Substitutions in a nanobody directed at an anti-sigma factor antagonist

The target was an anti-sigma factor antagonist from Streptosporangiaceae. Its binding site spanned helices and adjoining loops.

Target sequence: MDPLHLTTSHRDGTVTVAVSGELDIATTELLRSHLLTLLREACGAPQASMIIEVSRLSFIDAAGLGILISVYNHAQRQHTPLRIAGVPPAMRRLLRITGLDGRLA

Starting nanobody sequence: QVQLVESGGGLVQPGGSLRLSCAASGFTVYTSFMTWVRQAPGKGPEWIAVILGDIVENRTDSTKGRFTISRDNAKNTLYLQMTSLKPEDTALYYCAKFGPMNADDLREYRGPGTQVTVSS

Predicted complex (target, then binder):
Amino acid sequence: MDPLHLTTSHRDGTVTVAVSGELDIATTELLRSHLLTLLREACGAPQASMIIEVSRLSFIDAAGLGILISVYNHAQRQHTPLRIAGVPPAMRRLLRITGLDGRLA
Amino acid sequence: QVQLVESGGGLVQPGGSLRLSCAASGFTVYTSFMTWVRQAPGKGPEWIAVILGDIVENRTDSTKGRFTISRDNAKNTLYLQMTSLKPEDTALYYCAKFGPMNADDLREYRGPGTQVTVSS
Repeated sequence: MDPLHLTTSHRDGTVTVAVSGELDIATTELLRSHLLTLLREACGAPQASMIIEVSRLSFIDAAGLGILISVYNHAQRQHTPLRIAGVPPAMRRLLRITGLDGRLA
Repeated sequence: QVQLVESGGGLVQPGGSLRLSCAASGFTVYTSFMTWVRQAPGKGPEWIAVILGDIVENRTDSTKGRFTISRDNAKNTLYLQMTSLKPEDTALYYCAKFGPMNADDLREYRGPGTQVTVSS
């Protein structure tokens, strides 16, 4: 078991959240609340942006993917640029098959 | 333990409507990455739409506006509402779920499908 771990850093108005370990239904709310708090802090800041770096995820289920997409959509509604970086090959293939890859590039 | 069973297919005239059902057991539809796929004879699979939680993405341009994916969480059932059916919609329709992923592994679970035939 590889516990979920989040590392948050700030540089020039960009917040990067590196996500490692296992993202599943047991851990999704922790990630969701952290990311939404950061988005609230960025709201109304014209140079603010966010990167969610997922290259070190070892496991993700549908609940985890849903949280990432939901947070992306929230950022779009408040006009904060958000990018999900380092998407693993199996996850990227699923996104291409389903037409969701345009949101996460 | 994962089981998907489609129903609601049949013979229908052009312009008609059908609602397909996908009864799921062994997992919760709301928290799963669910899709409807169709496959006509001699053609590859065609992903119609995907649903995950409150997210819906329509994939196939020829069915946009005519086919609607939905679910009933209380019944753990996925639906495909089809309207304005055309002969080119004739295909085997099946629902599928994608399992958990790691870097190299994407598993797909599918039902046996339900045949939809649109002919005059």

Every structure was predicted, and every binding outcome was inferred from those structures rather than measured. Residues are numbered sequentially along each chain, not by an antibody scheme. Each step was compared with the baseline, the best design up to that point.

Step 1. F33N and R59S were made together. In CDR1, F33 had touched target L65, L94 and T98, while R59 in CDR2 had hydrogen-bonded to the target backbone at R96, I97 and T98. The pair made the predicted interaction far weaker and was dropped. No reliable binding pose emerged, so the contacts could not explain the loss.

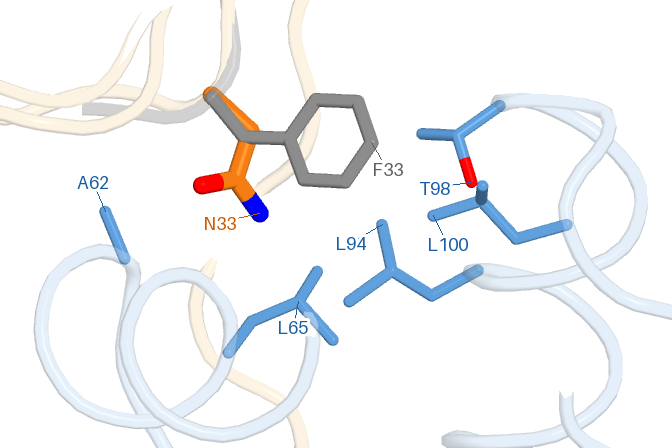
F33N near target L65, L94 and T98, with the old side chain gray, the new one orange and target residues blue. Throughout, dashed lines are the polar contacts of just the one model drawn; only those that persist from model to model count as bonds in the text.

Step 2. F33V replaced the same ring, which lay against target L65, L94 and T98. The variant was the better predicted binder and became the baseline. V33 touched target A62 and L94, and binder L52 reached target L100. A smaller hydrophobic side chain probably let the surfaces settle closer.

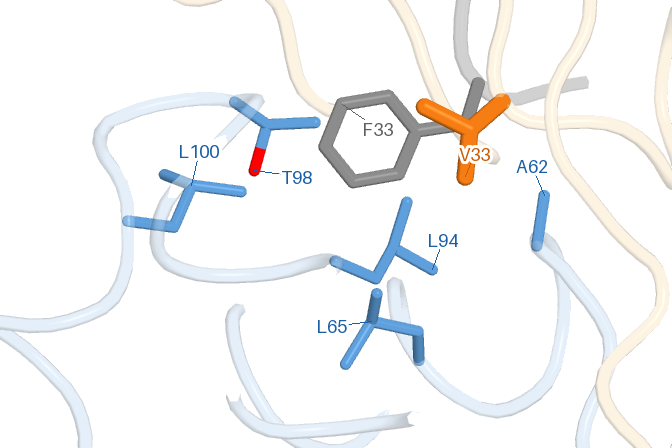
F33V amid target A62, L65, L94, T98 and L100.

Step 3. N102R changed a CDR3 residue that had only grazed target S58, F59 and A90. Predicted affinity was higher, and the substitution was kept. R102 lay against target F59 and formed a salt bridge with target E22, suggesting that both its length and its charge suited these loops.

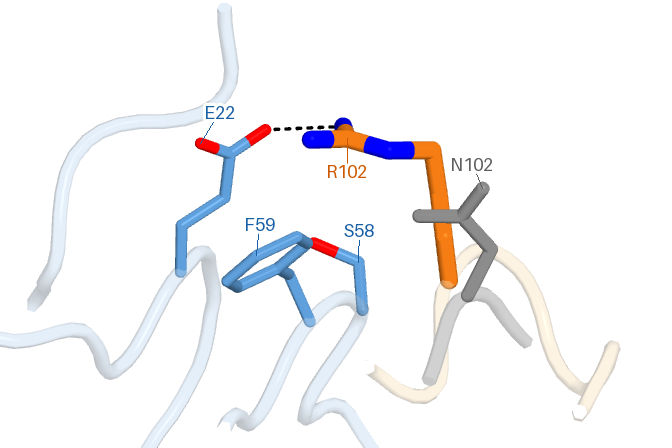
N102R beside target E22, S58 and F59.

Step 4. M101D altered a CDR3 methionine that had contacted target S58, F59, I60, A90 and M91. Modelled engagement waned, and methionine stayed. D101 kept only the backbone hydrogen bond to target I60, and binder R102 lost its salt bridge. A carboxylate was probably ill suited to this largely nonpolar patch.

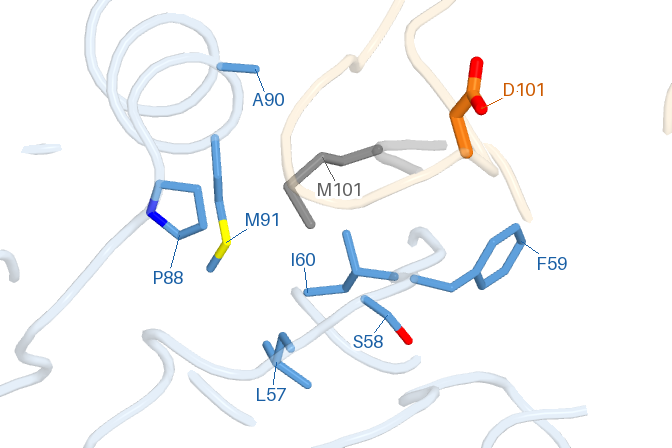
M101D with target S58, F59, I60, A90 and M91.

Step 5. I55Y replaced a CDR2 residue resting on target G66 and I69. It left the predicted interaction about as strong as before and was not adopted. Y55 touched target I69 and L100 and hydrogen-bonded to target R103, but binder E57 lost contact with L100, so gains and losses may have cancelled.

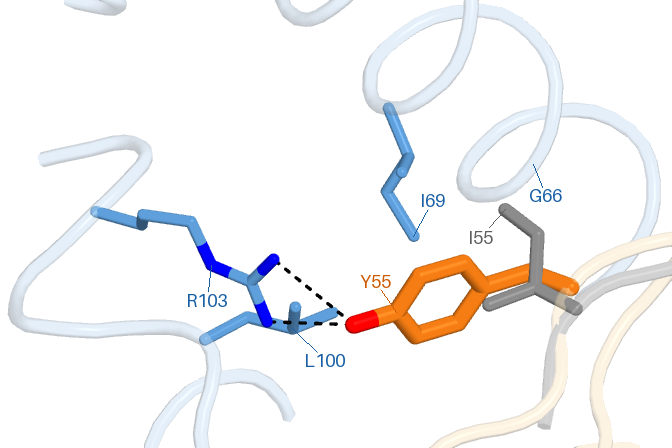
I55Y near target G66, I69, L100 and R103.

Step 6. F98Y and M101V were combined in CDR3. F98 had touched target I97, and M101 the patch around target I60 and M91. The variant was predicted to bind better and became the baseline. Y98 still touched I97, while V101 kept the backbone bond and contacted target I60, A90 and L94. Branched valine may favor an extended backbone, but neither substitution was tested alone.

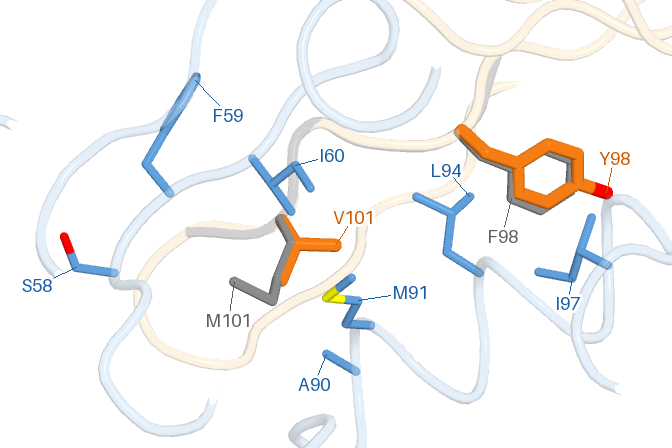
M101V and F98Y with target I60, A90, M91, L94 and I97.

Step 7. E57A was paired with P100V. In CDR2, E57 had touched target L100 and formed a salt bridge with target R103; in CDR3, P100 had rested on target F59 and D61. Computed affinity was far lower, and both were discarded. The salt bridge vanished, V100 shifted to target I60 and L94, and binder V101 lost its backbone bond. Losing the charge, proline's rigidity or both could have been responsible.

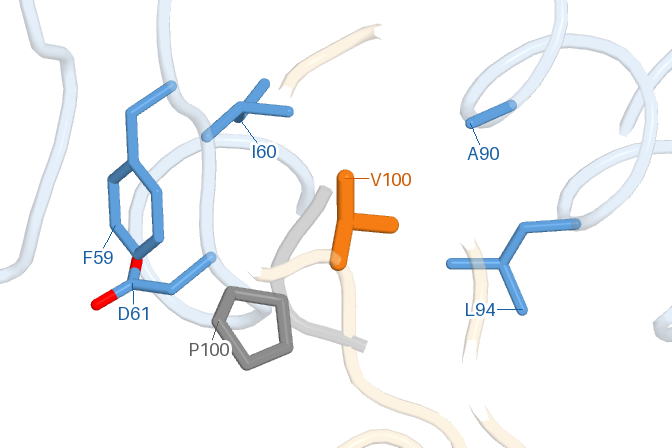
P100V near target F59, I60, D61 and L94.

Step 8. V101H replaced the valine lying against target I60, A90 and L94. Predicted engagement fell sharply, so valine remained. H101 merely skimmed the target loop and lost the backbone bond to I60, while binder D104 lost its contacts with target P89 and A90. The polar ring probably fitted this hydrophobic space poorly.

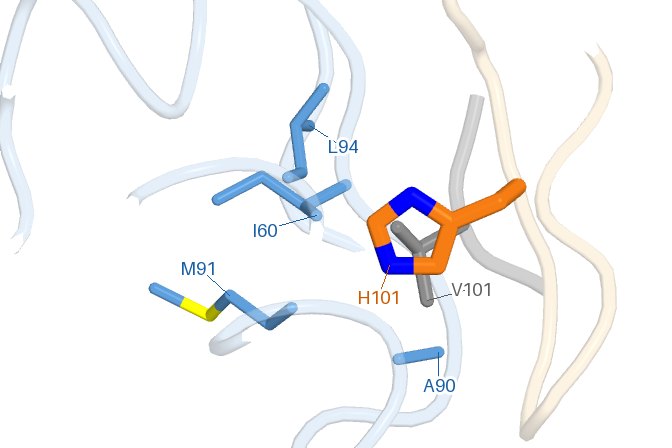
V101H amid target I60, A90, M91 and L94.

Step 9. R102F exchanged the arginine that met target E22 and F59. It weakened the predicted interaction and was not kept. F102 still lay against F59 but could not form the salt bridge, suggesting that the charge pair mattered beyond packing alone.

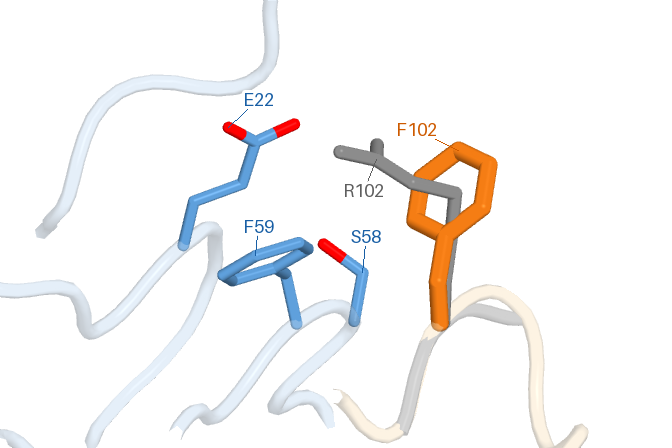
R102F beside target E22, S58 and F59.

Step 10. T31N changed a CDR1 residue whose backbone had hydrogen-bonded to that of target A62. Neither design was clearly the better predicted binder, and the baseline stood. N31 only brushed A62, and binder Y30 and I55 lost contact with target I25 and G66, respectively. These contacts apparently contributed little.

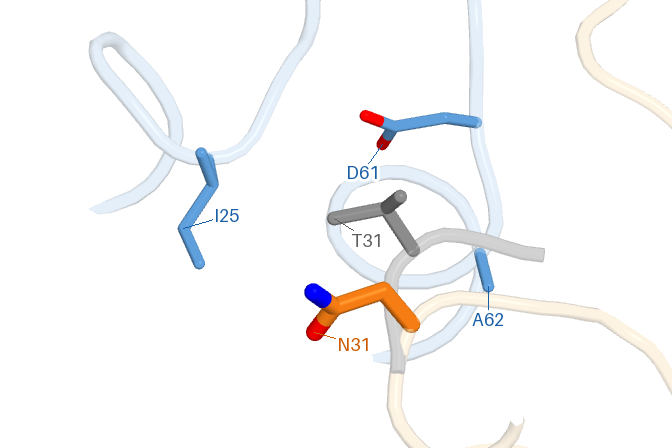
T31N near target I25, D61 and A62.

Step 11. I55Y was combined with A103G. I55 had touched target G66 and I69, and A103 in CDR3 had shared a backbone hydrogen bond with target S58. Expected affinity was higher, and both were carried forward. G103 kept that bond. Y55 contacted target I69, T98 and L100 and hydrogen-bonded to target R103 and the T98 backbone. Since I55Y alone had been neutral on an earlier baseline, glycine's flexibility may have helped, although the background had also changed.

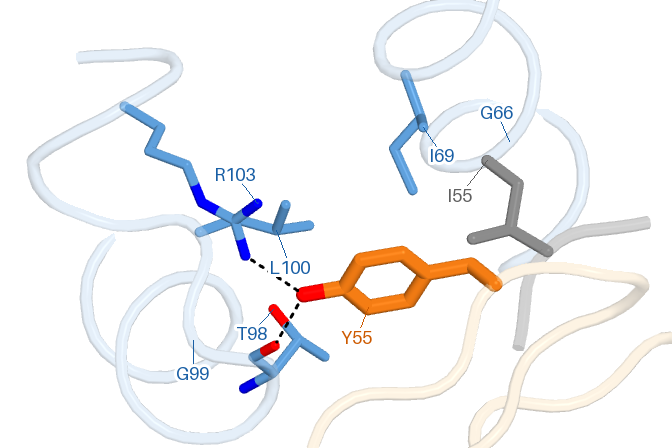
I55Y with target I69, T98, L100 and R103.

Step 12. V33M and P100S were made together. V33 had touched target A62 and L94, and P100 target F59 and D61. Modelled engagement dropped steeply, and neither was retained. M33 met target L94 and T98, S100 kept only F59, and binder Y55 and R59 lost hydrogen bonds to the target backbone. Added bulk or a looser CDR3 may have shifted the nanobody.

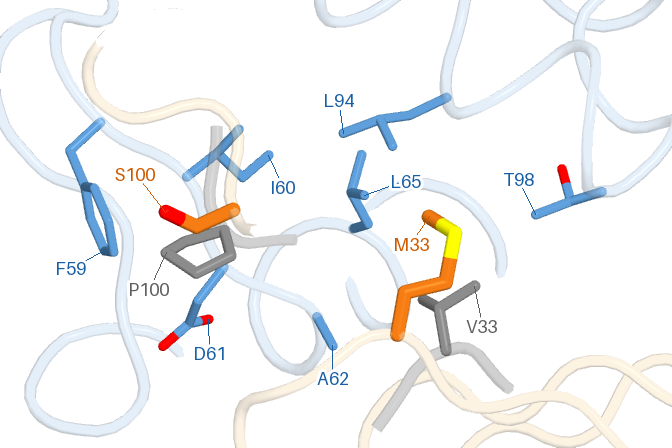
V33M and P100S with target F59, D61, A62, L94 and T98.

Step 13. S32W enlarged a CDR1 residue that had scarcely reached target A62. It made the predicted interaction weaker, and serine stayed. W32 remained just as peripheral, and binder V33 gained contact with target T98, so the contacts did not explain the decline.

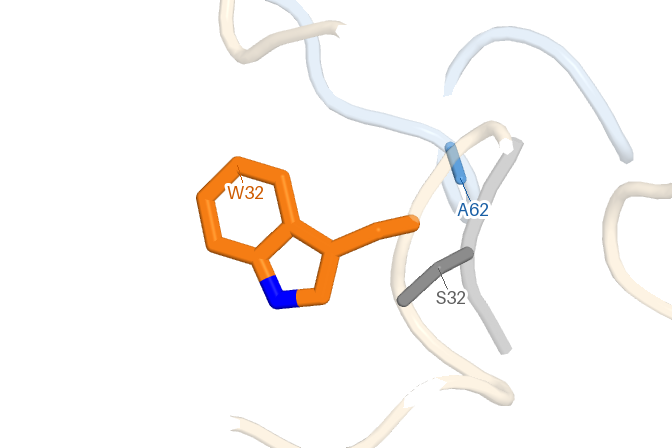
S32W beside target A62.

Step 14. Y55W was paired with L106F. Y55 had hydrogen-bonded to target T98 and R103, and L106 in CDR3 had touched target R93 and L94. The baseline remained the better predicted binder. W55 touched target I69 and L100 without tyrosine's hydrogen bonds, F106 added target A90 and I97, and binder R59 lost its bond to target R96. The lost polar contacts may have outweighed the extra packing.

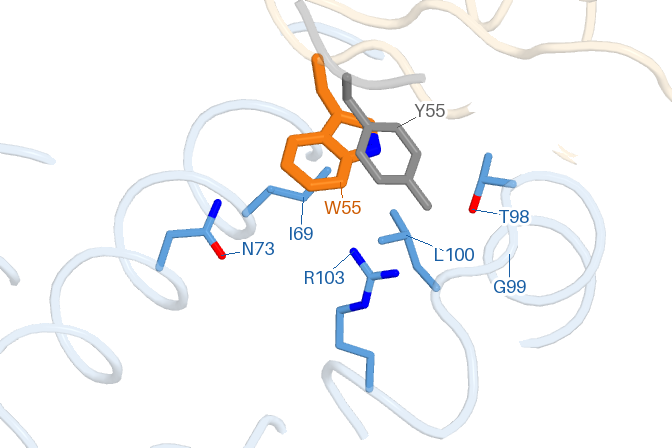
Y55W near target I69, T98, L100 and R103.

Step 15. L106F alone replaced the leucine on target R93 and L94. Predicted affinity was lower, and leucine was retained. The ring again added target A90 and I97, but binder Y55 and R59 lost their bonds to the backbone of target T98 and R96, respectively. Its bulk probably nudged CDR2 out of position.

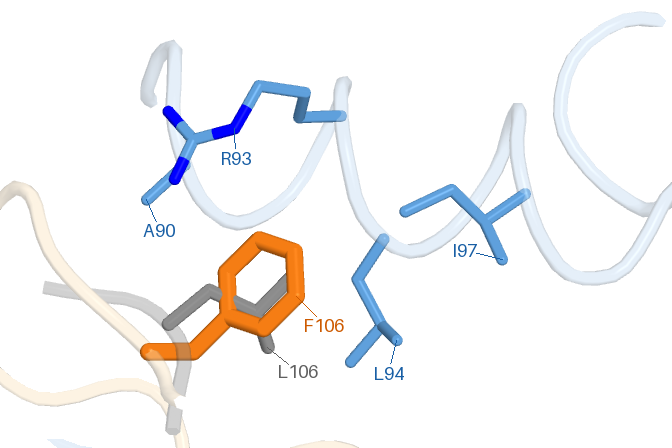
L106F amid target A90, R93, L94 and I97.

Step 16. T31I accompanied R59G. T31 had by now only grazed target A62, whereas R59 had touched target G99 and hydrogen-bonded to the backbone of target R96 and I97. Computed engagement waned, and the pair was dropped. I31 gained contacts with target I25 and A62, but G59 made no lasting contact and binder Y55 lost its bond to target T98. Removing arginine was a plausible cause, though it was not isolated.

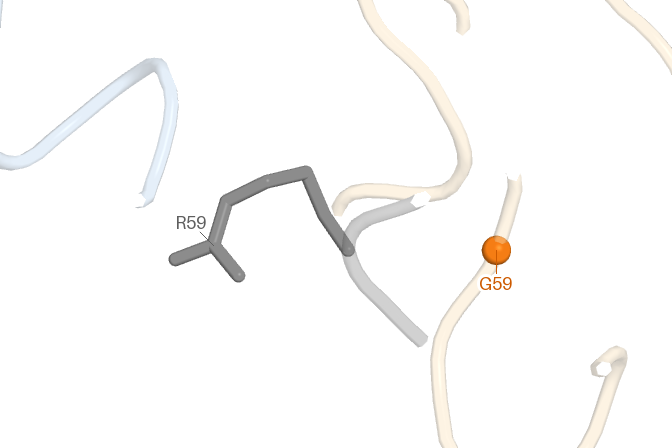
R59G, with the old binder laid onto the new pose and no target residue close enough to draw.

Step 17. T31F replaced the threonine at the fringe of target A62. It left the predicted interaction about the same, and the baseline stood. F31 hardly reached A62, and binder V33 lost contact with that residue. The ring probably stayed largely outside the interface.

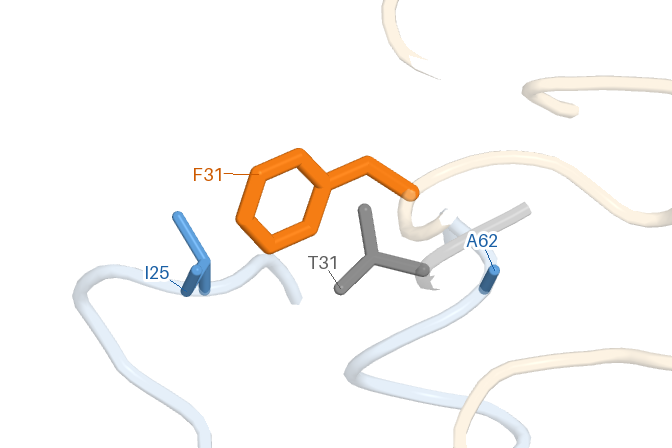
T31F near target I25 and A62.

The best design overall came from step 11 and carried F33V, I55Y, F98Y, M101V, N102R and A103G. It was predicted to bind far better than the start, with a confidently modelled interface.

Final nanobody sequence: QVQLVESGGGLVQPGGSLRLSCAASGFTVYTSVMTWVRQAPGKGPEWIAVILGDYVENRTDSTKGRFTISRDNAKNTLYLQMTSLKPEDTALYYCAKYGPVRGDDLREYRGPGTQVTVSS

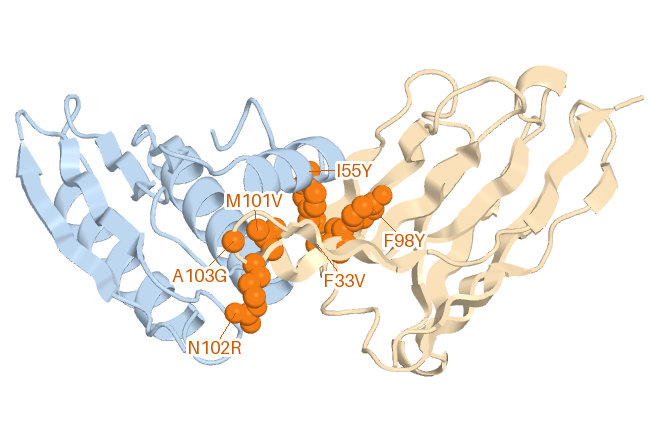
The final complex, with the target pale blue, the binder pale orange and side chains that differ from the start as orange spheres.

The predictions favored a binder with compact hydrophobic side chains flanked by specific polar contacts. In CDR3, this meant proline at 100 against target F59 and D61, a nonpolar residue such as valine at 101, arginine at 102 for target E22, and backbone bonds from 101 and 103 to target I60 and S58. Binder V33, W47, V50, L52, Y98 and L106 covered the helices. In CDR2, the favored design placed Y55 and E57 against target R103, and R59 along the backbone of target R96 and I97.

Binder position 31 tolerated change without benefit. The predictions disfavored aspartate or histidine at 101, phenylalanine at 102 or 106, and tryptophan at 32, as well as every paired substitution that removed binder E57, R59 or P100. Added bulk did not pay when it cost hydrogen bonds to the target backbone.